The target is the C-terminal domain of a glutathione S-transferase from Duganella sp. CF517.

Target sequence: MVPVLELDDGTFISECVAITEYLDNLDGNPILTGSTPREKAVIHMMQKRADDQLIDAIGNWFHHATPGLGPVLEAYKSPEWAHRKEWGERQFAKFQRGLDYFNGVLGTQPYIAGERFSMADITAYGALLHAAAAGVGIPDELTALASWHARISERPSVKQRSGQH

Starting minibinder sequence: MSFPFDAKVFEMAMYLLHLAAKKPLSVKITFSDDDGVTVVIRVDPDGDIEIRRSKPGSDDVETYRFRSPRRRRR

Structure prediction before any mutation:
């Protein structure tokens, strides 16, 4: 699905990160997207890595390799379905390598993009929530990732009523 | 939590929840797909978030609401 923000003058902004950058900076006090050029560069770099390696990978696996795929009726009738499912399975392997990568990153810093919570953490956390909804948990050996996940889960803006998640 | 939305809707909702916890926001974000399914996320100045999903040819609108931590800490 493609997000769209419409401005009062009829301008459309799409892409989750573009919309978030716009909204976060409206008051001149960004809390998710960084203040300096260096901070913004690092946050965008790590958000893009989490989006590619985690969000897209787990989503592609779910849609192409699991029974939860949408109506791919024509694909079921052709050799192309076999390739799509196999590609979806390779996306799961990519997701697993992404978990390893971010576990390594979190072994040396408290957050995905460094010393502060940012939109990169939200992207990575969202990927793990989506994976959990599909029955995929954090492997036990990825202790830095698991510790980070627990810390993010306790943030007020993330925390829900007990037992909701 | 049952989450019936795709990852981009979820990601955007999480961004908005974190922003709304610290900032007064009044925004509407619309998602659509090739099947005509529409998801609308609304954030009011109190920081509460409403997510509505509608499908073409259906009168049913699924609604999900989240309260901002800012309101709960009063």
């Amino acid at each position: 699905m493609v997000p769209v923000l419409e401005l009062d003058d009829g301008t459309f902004i799409s892409e989750c990160v573009a919309i978030t950058e716009y909204l976060d900076n409206l008051d001149g006090n960004p809390i998710l997207t960084g203040s300096t050029p260096r901070e913004k560069a690092v946050i965008h770099m790590m958000q893009k890595r989490a989006d590619d390696q985690l969000i897209d990978a787990i989503g592609n696996w779910f849609h192409h390799a699991t029974p939860g795929l949408g109506p791919v009726l024509e694909a079921y009738k052709s050799p192309e379905w076999a390739h799509r499912k196999e590609w979806g399975e390779r996306q799961f392997a990519k997701f697993q390598r992404g978990l390893d990568y971010f576990n390594g990153v979190l072994g040396t810093q408290p957050y995905i993009a460094g010393e502060r919570f940012s939109m990169a953490d939200i992207t990575a956390y969202g990927a793990l929530l989506h994976a959990a909804a599909a029955g995929v948990g954090i492997p036990d050996e990825l202790t830095a990732l698991a510790s980070w996940h627990a810390r993010i889960s306790e943030r007020p803006s993330v925390k829900q009523r007990s037992g909701q998640h | 939590m049952s989450f019936p939305f795709d990852a981009k809707v979820f990601e955007m909702a999480m961004y908005l929840l974190h922003l709304a916890a610290k900032k007064p926001l009044s925004v509407k974000i619309t998602f659509s797909d090739d099947d005509g399914v529409t998801v609308v996320i609304r954030v009011d100045p109190d920081g509460d978030i409403e997510i509505r999903r509608s499908k073409p040819g259906s009168d049913d609108v699924e609604t999900y609401r989240f309260r901002s931590p800012r309101r709960r800490r009063r």

All structures and binding outcomes here are computed predictions, not assay measurements.

Round 1. The Asp33Ser variant is thought to leave the binder about as able to bind the target as before. Position 33, on the binder's first strand, rests against target Met1 with either side chain, so its negative charge seems dispensable. The starting design remains the template, the best design so far and the one each round builds on.

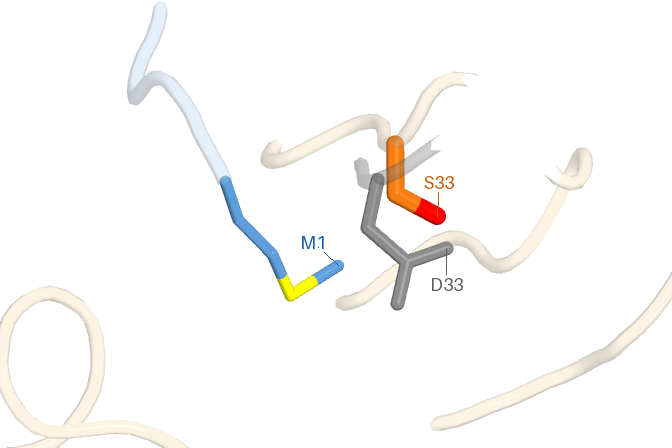
Asp33Ser beside target Met1, with the old side chain in gray, the new one in orange and the target in blue. Throughout, dashed lines are the polar contacts of just the one model drawn; the text goes by what most predictions agree on, which may be fewer bonds.

Round 2. If the binder takes on Met14Ile, its engagement with the target will likely be enhanced. On the binder's first helix, methionine meets target Ile122 and Val158. Isoleucine keeps Ile122 and trades Val158 for Tyr125 and Leu129, while binder Ala7 and Leu17 gain backbone hydrogen bonds to target His130 and Ser157. A compact, β-branched side chain probably fits this hydrophobic helical face better than a long, flexible one. The variant becomes the template.

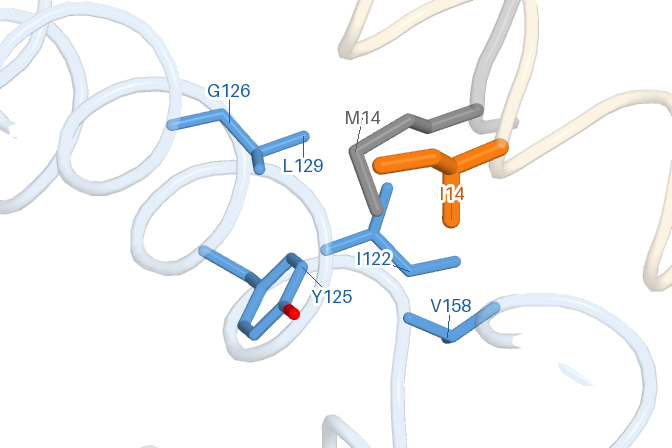
Met14Ile among target Ile122, Tyr125, Gly126, Leu129 and Val158.

Round 3. Met12Glu + Leu25Phe + Arg65Lys + Phe66Leu is predicted to make the binder bind the target far worse. Met12, on the first helix, lies against target Pro3, Cys16 and Ile19, whereas glutamate keeps only Cys16. Binder position 25 still just grazes target Leu23, Lys65 has no stable partner, and Leu66 reaches target Gln160 and Gln164. A charge in the nonpolar patch around position 12 is a plausible cause, though it is not isolated. The template stays.

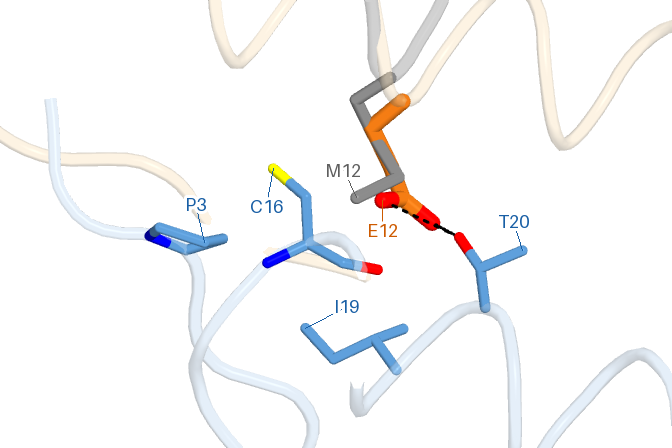
Met12Glu with target Pro3, Cys16, Ile19 and Thr20.

Round 4. If Phe10Trp + Leu19Trp + Ala21Val + Lys22Asp is engineered into the binder, the target is expected to find it a looser partner. All four lie on the first helix. Trp10 adds target Arg161, and Val21 stays marginal. Trp19 hydrogen-bonds to the backbone of target Leu23 but gives up Asp24 and Ile31. Asp22 also loses target Ile31, and binder Lys23 loses its salt bridge to target Asp24. Extra bulk and reversed charge may together unsettle this end of the helix. Nothing is carried forward.

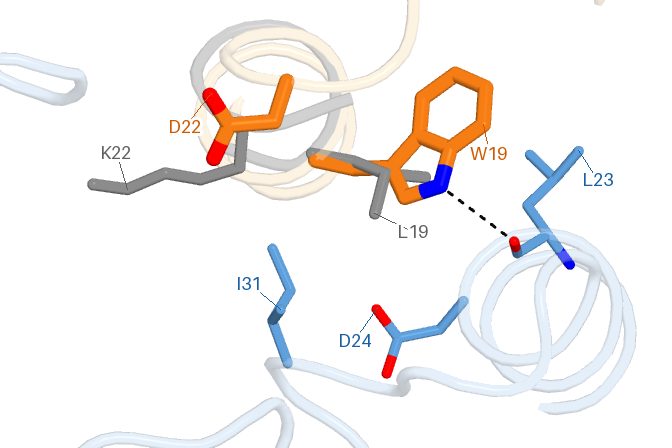
Leu19Trp and Lys22Asp near target Leu23, Asp24 and Ile31.

Round 5. The Met1Thr + Ser2Val + Lys8Leu + Leu16Tyr variant is thought to leave the binder far less able to bind the target. No reliable bound arrangement emerges, so only the old contacts offer clues. The binder's first two residues have no lasting partners, and Leu16 only brushes target Leu23. Lys8, on the first helix, leans on target Ile55 and forms a salt bridge with Asp56, which leucine cannot make. That loss or the larger ring at 16 may contribute. The template is unchanged.

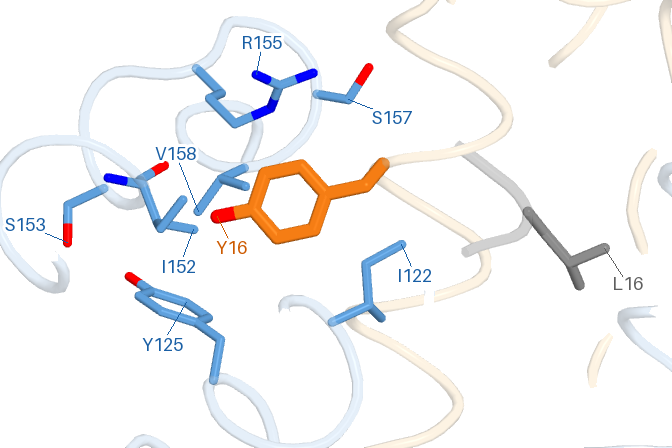
Leu16Tyr, with the variant laid onto the earlier design's pose, and target residues including Ile122, Tyr125, Arg155 and Val158.

Round 6. If the binder takes on Glu11Arg + Ile29Leu + Phe31Tyr + Arg67Gln, its engagement will likely be severely impaired. Glu11, on the first helix, sits near the like charge of target Asp51, and arginine turns this into a salt bridge. However, it loses target Met119 and the hydrogen bond to Thr123. On the first strand, Leu29 trades target Pro3 for Ile19 and Tyr31 adds target Val2, while loop residue Gln67 makes no lasting contact. Fit at position 11 may matter more than charge pairing, but the mutations cannot be separated. The template stays.

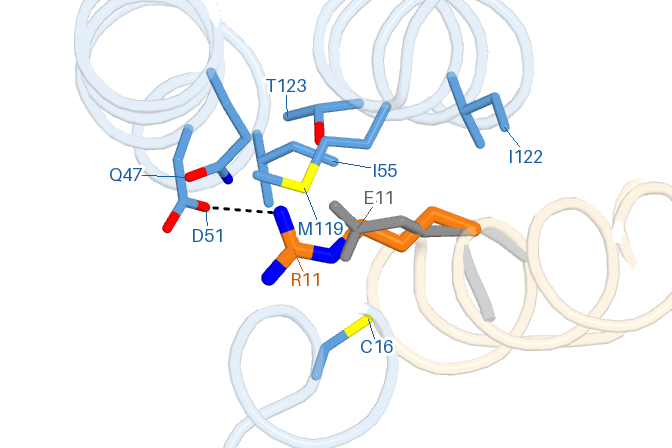
Glu11Arg among target Cys16, Gln47, Asp51, Met119 and Thr123.

Round 7. Thr63Ile is predicted to make the binder bind the target much as before. Threonine, on the fourth strand, has no stable target contact, and isoleucine only skims the target's terminal His165. The position seems too peripheral to matter much, and the template keeps threonine.

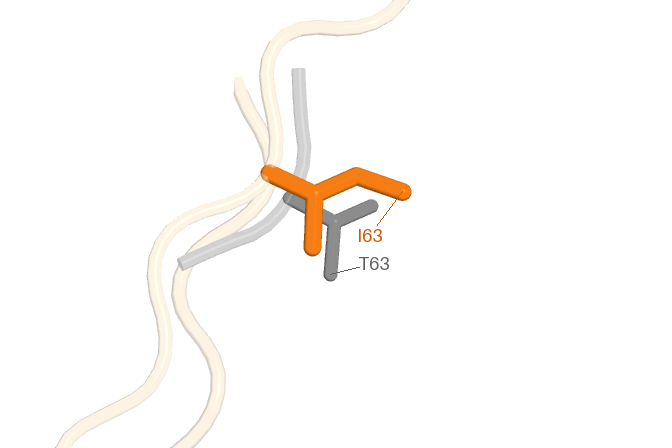
Thr63Ile, with no target residue close enough to be drawn.

Round 8. With Phe3Leu + Leu25Asn + Ser32Gln + Pro69Ala engineered in, the target is expected to find the binder a much looser partner. Leu3 gains target His130 and Ala133, Gln32 stays marginal, and Ala69, on the second helix, keeps target Pro156 but loses Ser157. Asn25 loses a faint contact with target Leu23. In the same binder loop, Lys23 gives up its salt bridge and hydrogen bond to target Asp24, whose backbone binder Lys22 now engages. A disturbed loop could contribute, although the contacts do not clearly explain so large a drop. The set is dropped.

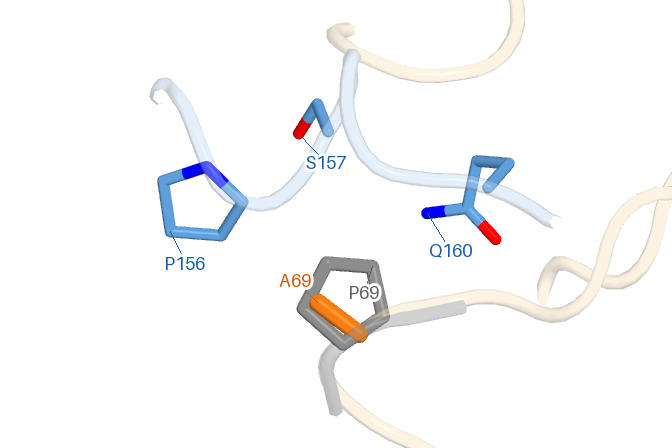
Pro69Ala beside target Pro156, Ser157 and Gln160.

Round 9. The Phe3Ser + Leu16Gln + Lys23Val + Arg67Leu variant is thought to leave the binder much less able to bind. It cannot be placed on the target with any certainty. In the template, binder positions 3, 16 and 67 make little or no contact, but Lys23 forms salt bridges with target Asp24 and Asp27 and hydrogen-bonds to the backbone of Asp24 and Asn29. Valine's side chain can do none of this, making it the leading suspect among the four. The template stands.

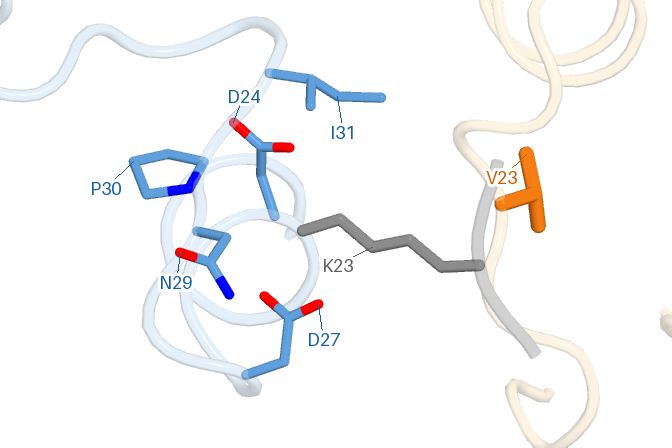
Lys23Val, with the variant laid onto the earlier design's pose, near target Asp24, Asp27, Asn29 and Ile31.

Round 10. If the binder takes on Met1Thr + Asp6Val + Ile14Gln + Leu19Arg, its engagement will likely be greatly impaired. The modelled complex is again too uncertain to read. In the template, Ile14 lies against target Ile122, Tyr125 and Leu129, and Leu19 against target Leu23, Asp24 and Ile31. Polar or charged groups on these largely hydrophobic surfaces probably cost more than the two mutations in the binder's N-terminal loop, though none is tested alone. None is kept.

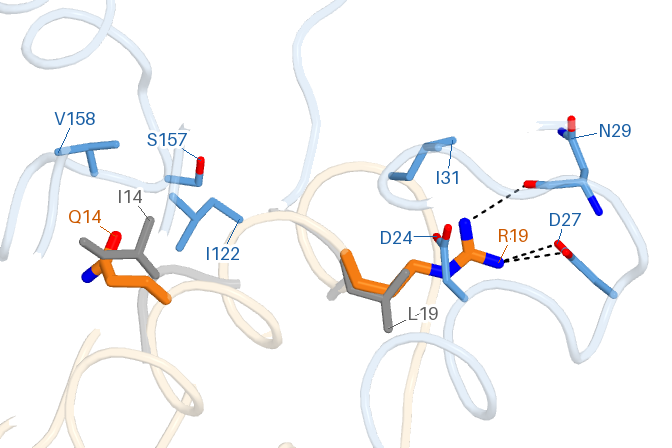
Ile14Gln and Leu19Arg with target residues including Asp24, Ile31, Ile122 and Val158.

Round 11. Asp6Pro + Ile29Leu + Pro69Thr + Arg71Leu is computed to make the binder bind about equally well. Pro6 still meets target Met1, and Leu29 keeps target Pro3 and Leu5 while adding Val4 and Ile19. Thr69 loses target Ser157, and position 71 remains off the interface. The mutations may be individually mild or may offset each other. Either way, leucine at 29 seems unlikely to explain round 6 by itself. The template stays.

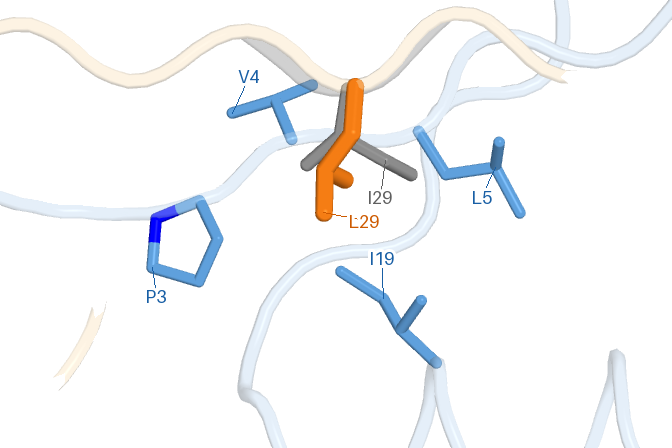
Ile29Leu against target Pro3, Val4, Leu5 and Ile19.

Round 12. If Val37Glu is engineered into the binder, the target is expected to find it an essentially unchanged partner. Both side chains reach from the second strand to target Met1, where the chain end may be exposed enough to accommodate a charge. Binder Lys8 loses its salt bridge to target Asp56 at no evident cost, which weakens that explanation for round 5. The template keeps valine.

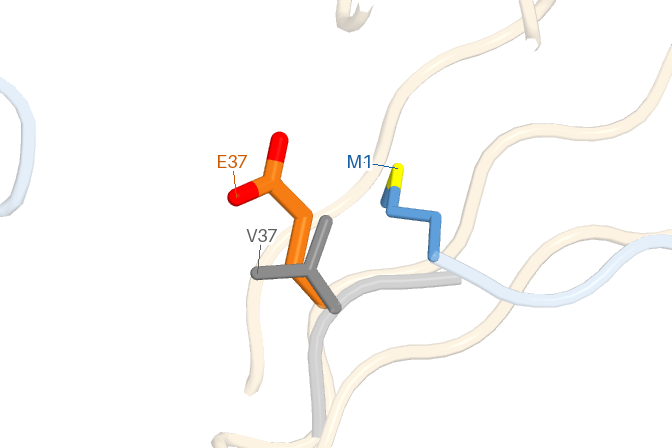
Val37Glu next to target Met1.

Round 13. The Glu11Arg + Leu16Trp + Leu19Phe + Asp48Ser variant is thought to leave the binder far less able to bind the target. It yields no trustworthy complex. Asp48, on the third strand, has no stable target partner, while the other mutations all enlarge side chains on the first helix. Crowding may disrupt Glu11's site at target Thr123 and Leu19's at target Leu23 and Ile31, an inference consistent with rounds 4 and 6. The template is retained.

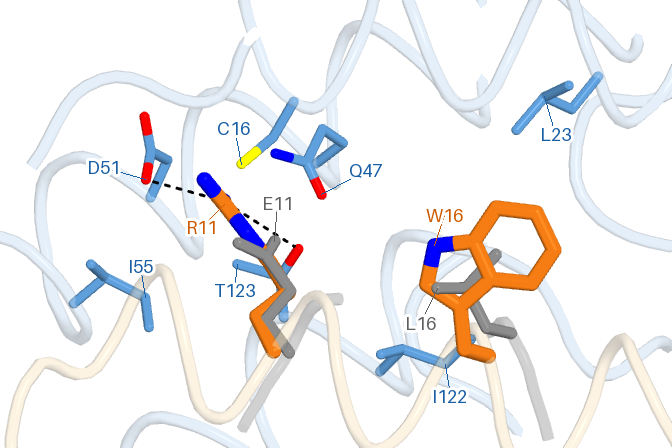
Glu11Arg and Leu16Trp with target residues including Cys16, Leu23, Asp51 and Thr123.

Round 14. If the binder takes on Asp6Asn + Asp33Ser + Thr63Ile + Pro69Leu, its engagement will likely be enhanced. Leu69 keeps target Pro156 and Ser157 and extends to Gln160. Asn6 only brushes target Met1 and His130, Ser33 stays on target Met1, and Ile63 has no lasting contact. Asp33Ser and Thr63Ile are each neutral alone, which points toward position 6 or 69. Leucine's longer nonpolar reach is a plausible reason, but the gain belongs to the set. All four enter the template.

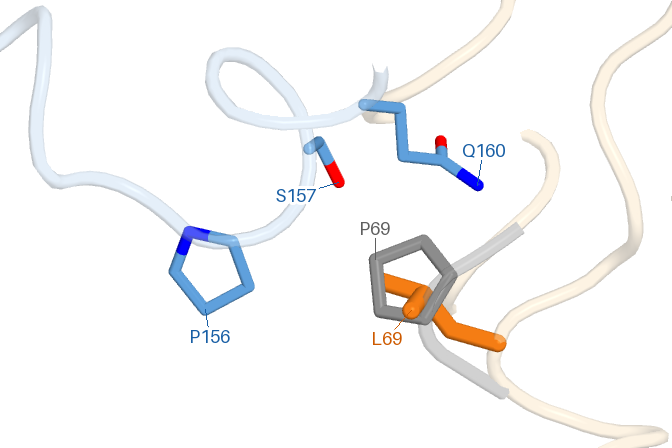
Pro69Leu beside target Pro156, Ser157 and Gln160.

Round 15. Phe5Ala is predicted to make no real difference to how the binder binds. Phenylalanine, in the N-terminal loop, only grazes target His130, and alanine instead meets the target's own Leu69. The ring appears to add little, and the template stays as it is.

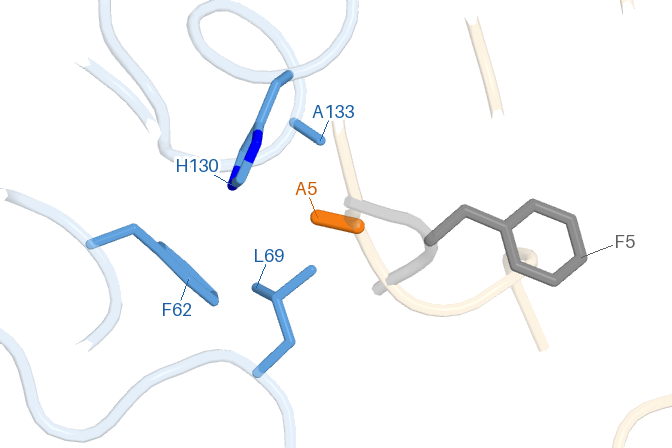
Phe5Ala with target Phe62, Leu69, His130 and Ala133.

Round 16. If Phe66Glu is engineered into the binder, the target is expected to find it a looser partner. Phe66, on the fourth strand, spreads across target Gln160, Arg161 and Ser162. Glutamate hydrogen-bonds to the backbone of Arg161 but loses both neighbours. Broad coverage of the target's tail seems worth more than the new polar contact. The template keeps phenylalanine.

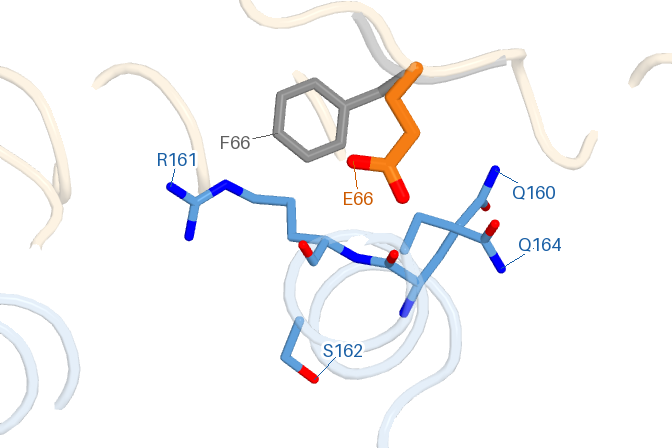
Phe66Glu along target Gln160, Arg161, Ser162 and Gln164.

Round 17. The Ile14Leu variant is thought to leave the binder less able to bind the target. Leucine holds target Ile122 but loses Tyr125 and Leu129. Binder Phe10 also comes away from target Gly126 and Leu129, and Ala7 loses its hydrogen bond to target His130. New polar contacts from binder Lys8, Glu11 and Tyr15 apparently do not compensate. Since leucine and isoleucine are isomers, the position of the branch probably decides the fit. The template keeps isoleucine.

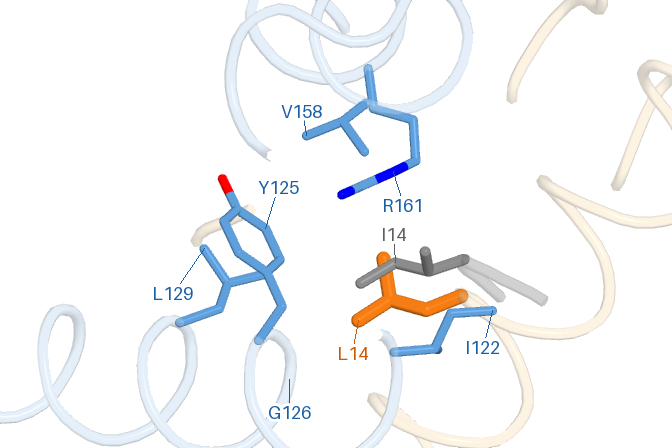
Ile14Leu among target Ile122, Tyr125, Gly126, Leu129 and Val158.

Round 18. If the binder takes on Lys22Glu, its engagement will likely be impaired. Both side chains touch target Ile31 from the end of the first helix, so that contact does not explain the result. Glutamate may be repelled by target Asp24 and Asp27, which pair with the binder's neighbouring Lys23. This would also fit the set containing Lys22Asp in round 4. The template keeps lysine.

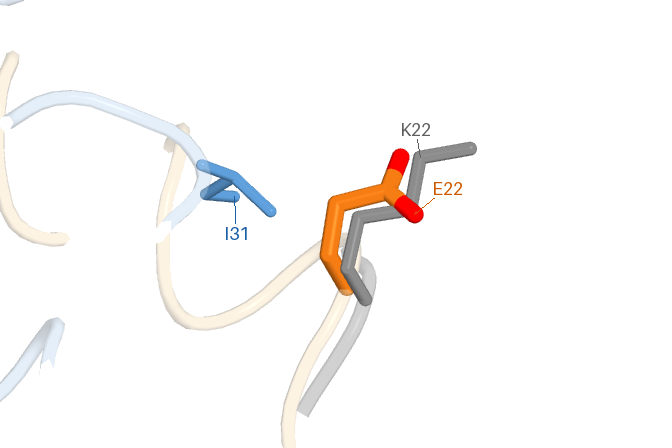
Lys22Glu beside target Ile31.

The best design overall is the template from round 14, which carries Asp6Asn + Met14Ile + Asp33Ser + Thr63Ile + Pro69Leu. It is predicted to bind better than the starting design, and its interface is modelled with confidence.

Final sequence: MSFPFNAKVFEMAIYLLHLAAKKPLSVKITFSSDDGVTVVIRVDPDGDIEIRRSKPGSDDVEIYRFRSLRRRRR

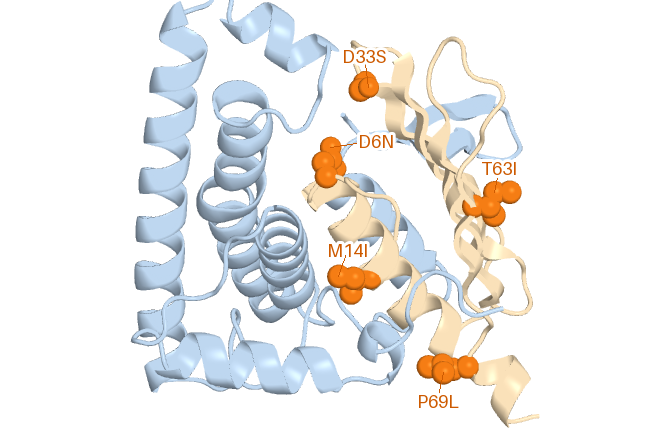
The whole final complex, with the target in pale blue, the binder in pale orange and side chains that differ from the start as orange spheres.

For this target, the predictions favor a binder whose first helix presents a closely fitted hydrophobic face: Phe10 and Ile14 against the target helix from Ile122 to His130, and Met12, Tyr15 and Leu19 against the stretch from target Cys16 to Leu32. The clearest preference is isoleucine at 14, over both methionine and leucine. Around this face, they favor keeping binder Glu11 hydrogen-bonded to target Thr123, and lysines at 22 and 23 near target Asp24 and Asp27. Binder Ile29 and Phe31 give nonpolar cover to the target's N-terminus, where Thr30 pairs backbones with target Val4. Toward the target's C-terminus, the favored design offers an aromatic ring at 66 and leucine at 69. Binder positions 5, 33, 37 and 63 tolerate the substitutions tried.

The predictions disfavor acidic residues at binder positions 22 and 66. Less firmly, because the evidence comes from combined mutations, they also disfavor polar or charged groups at 12, 14 and 19, aromatic bulk at 16 and 19, arginine at 11 and loss of Lys23. A new salt bridge or hydrogen bond is not expected to help when it costs a close nonpolar fit.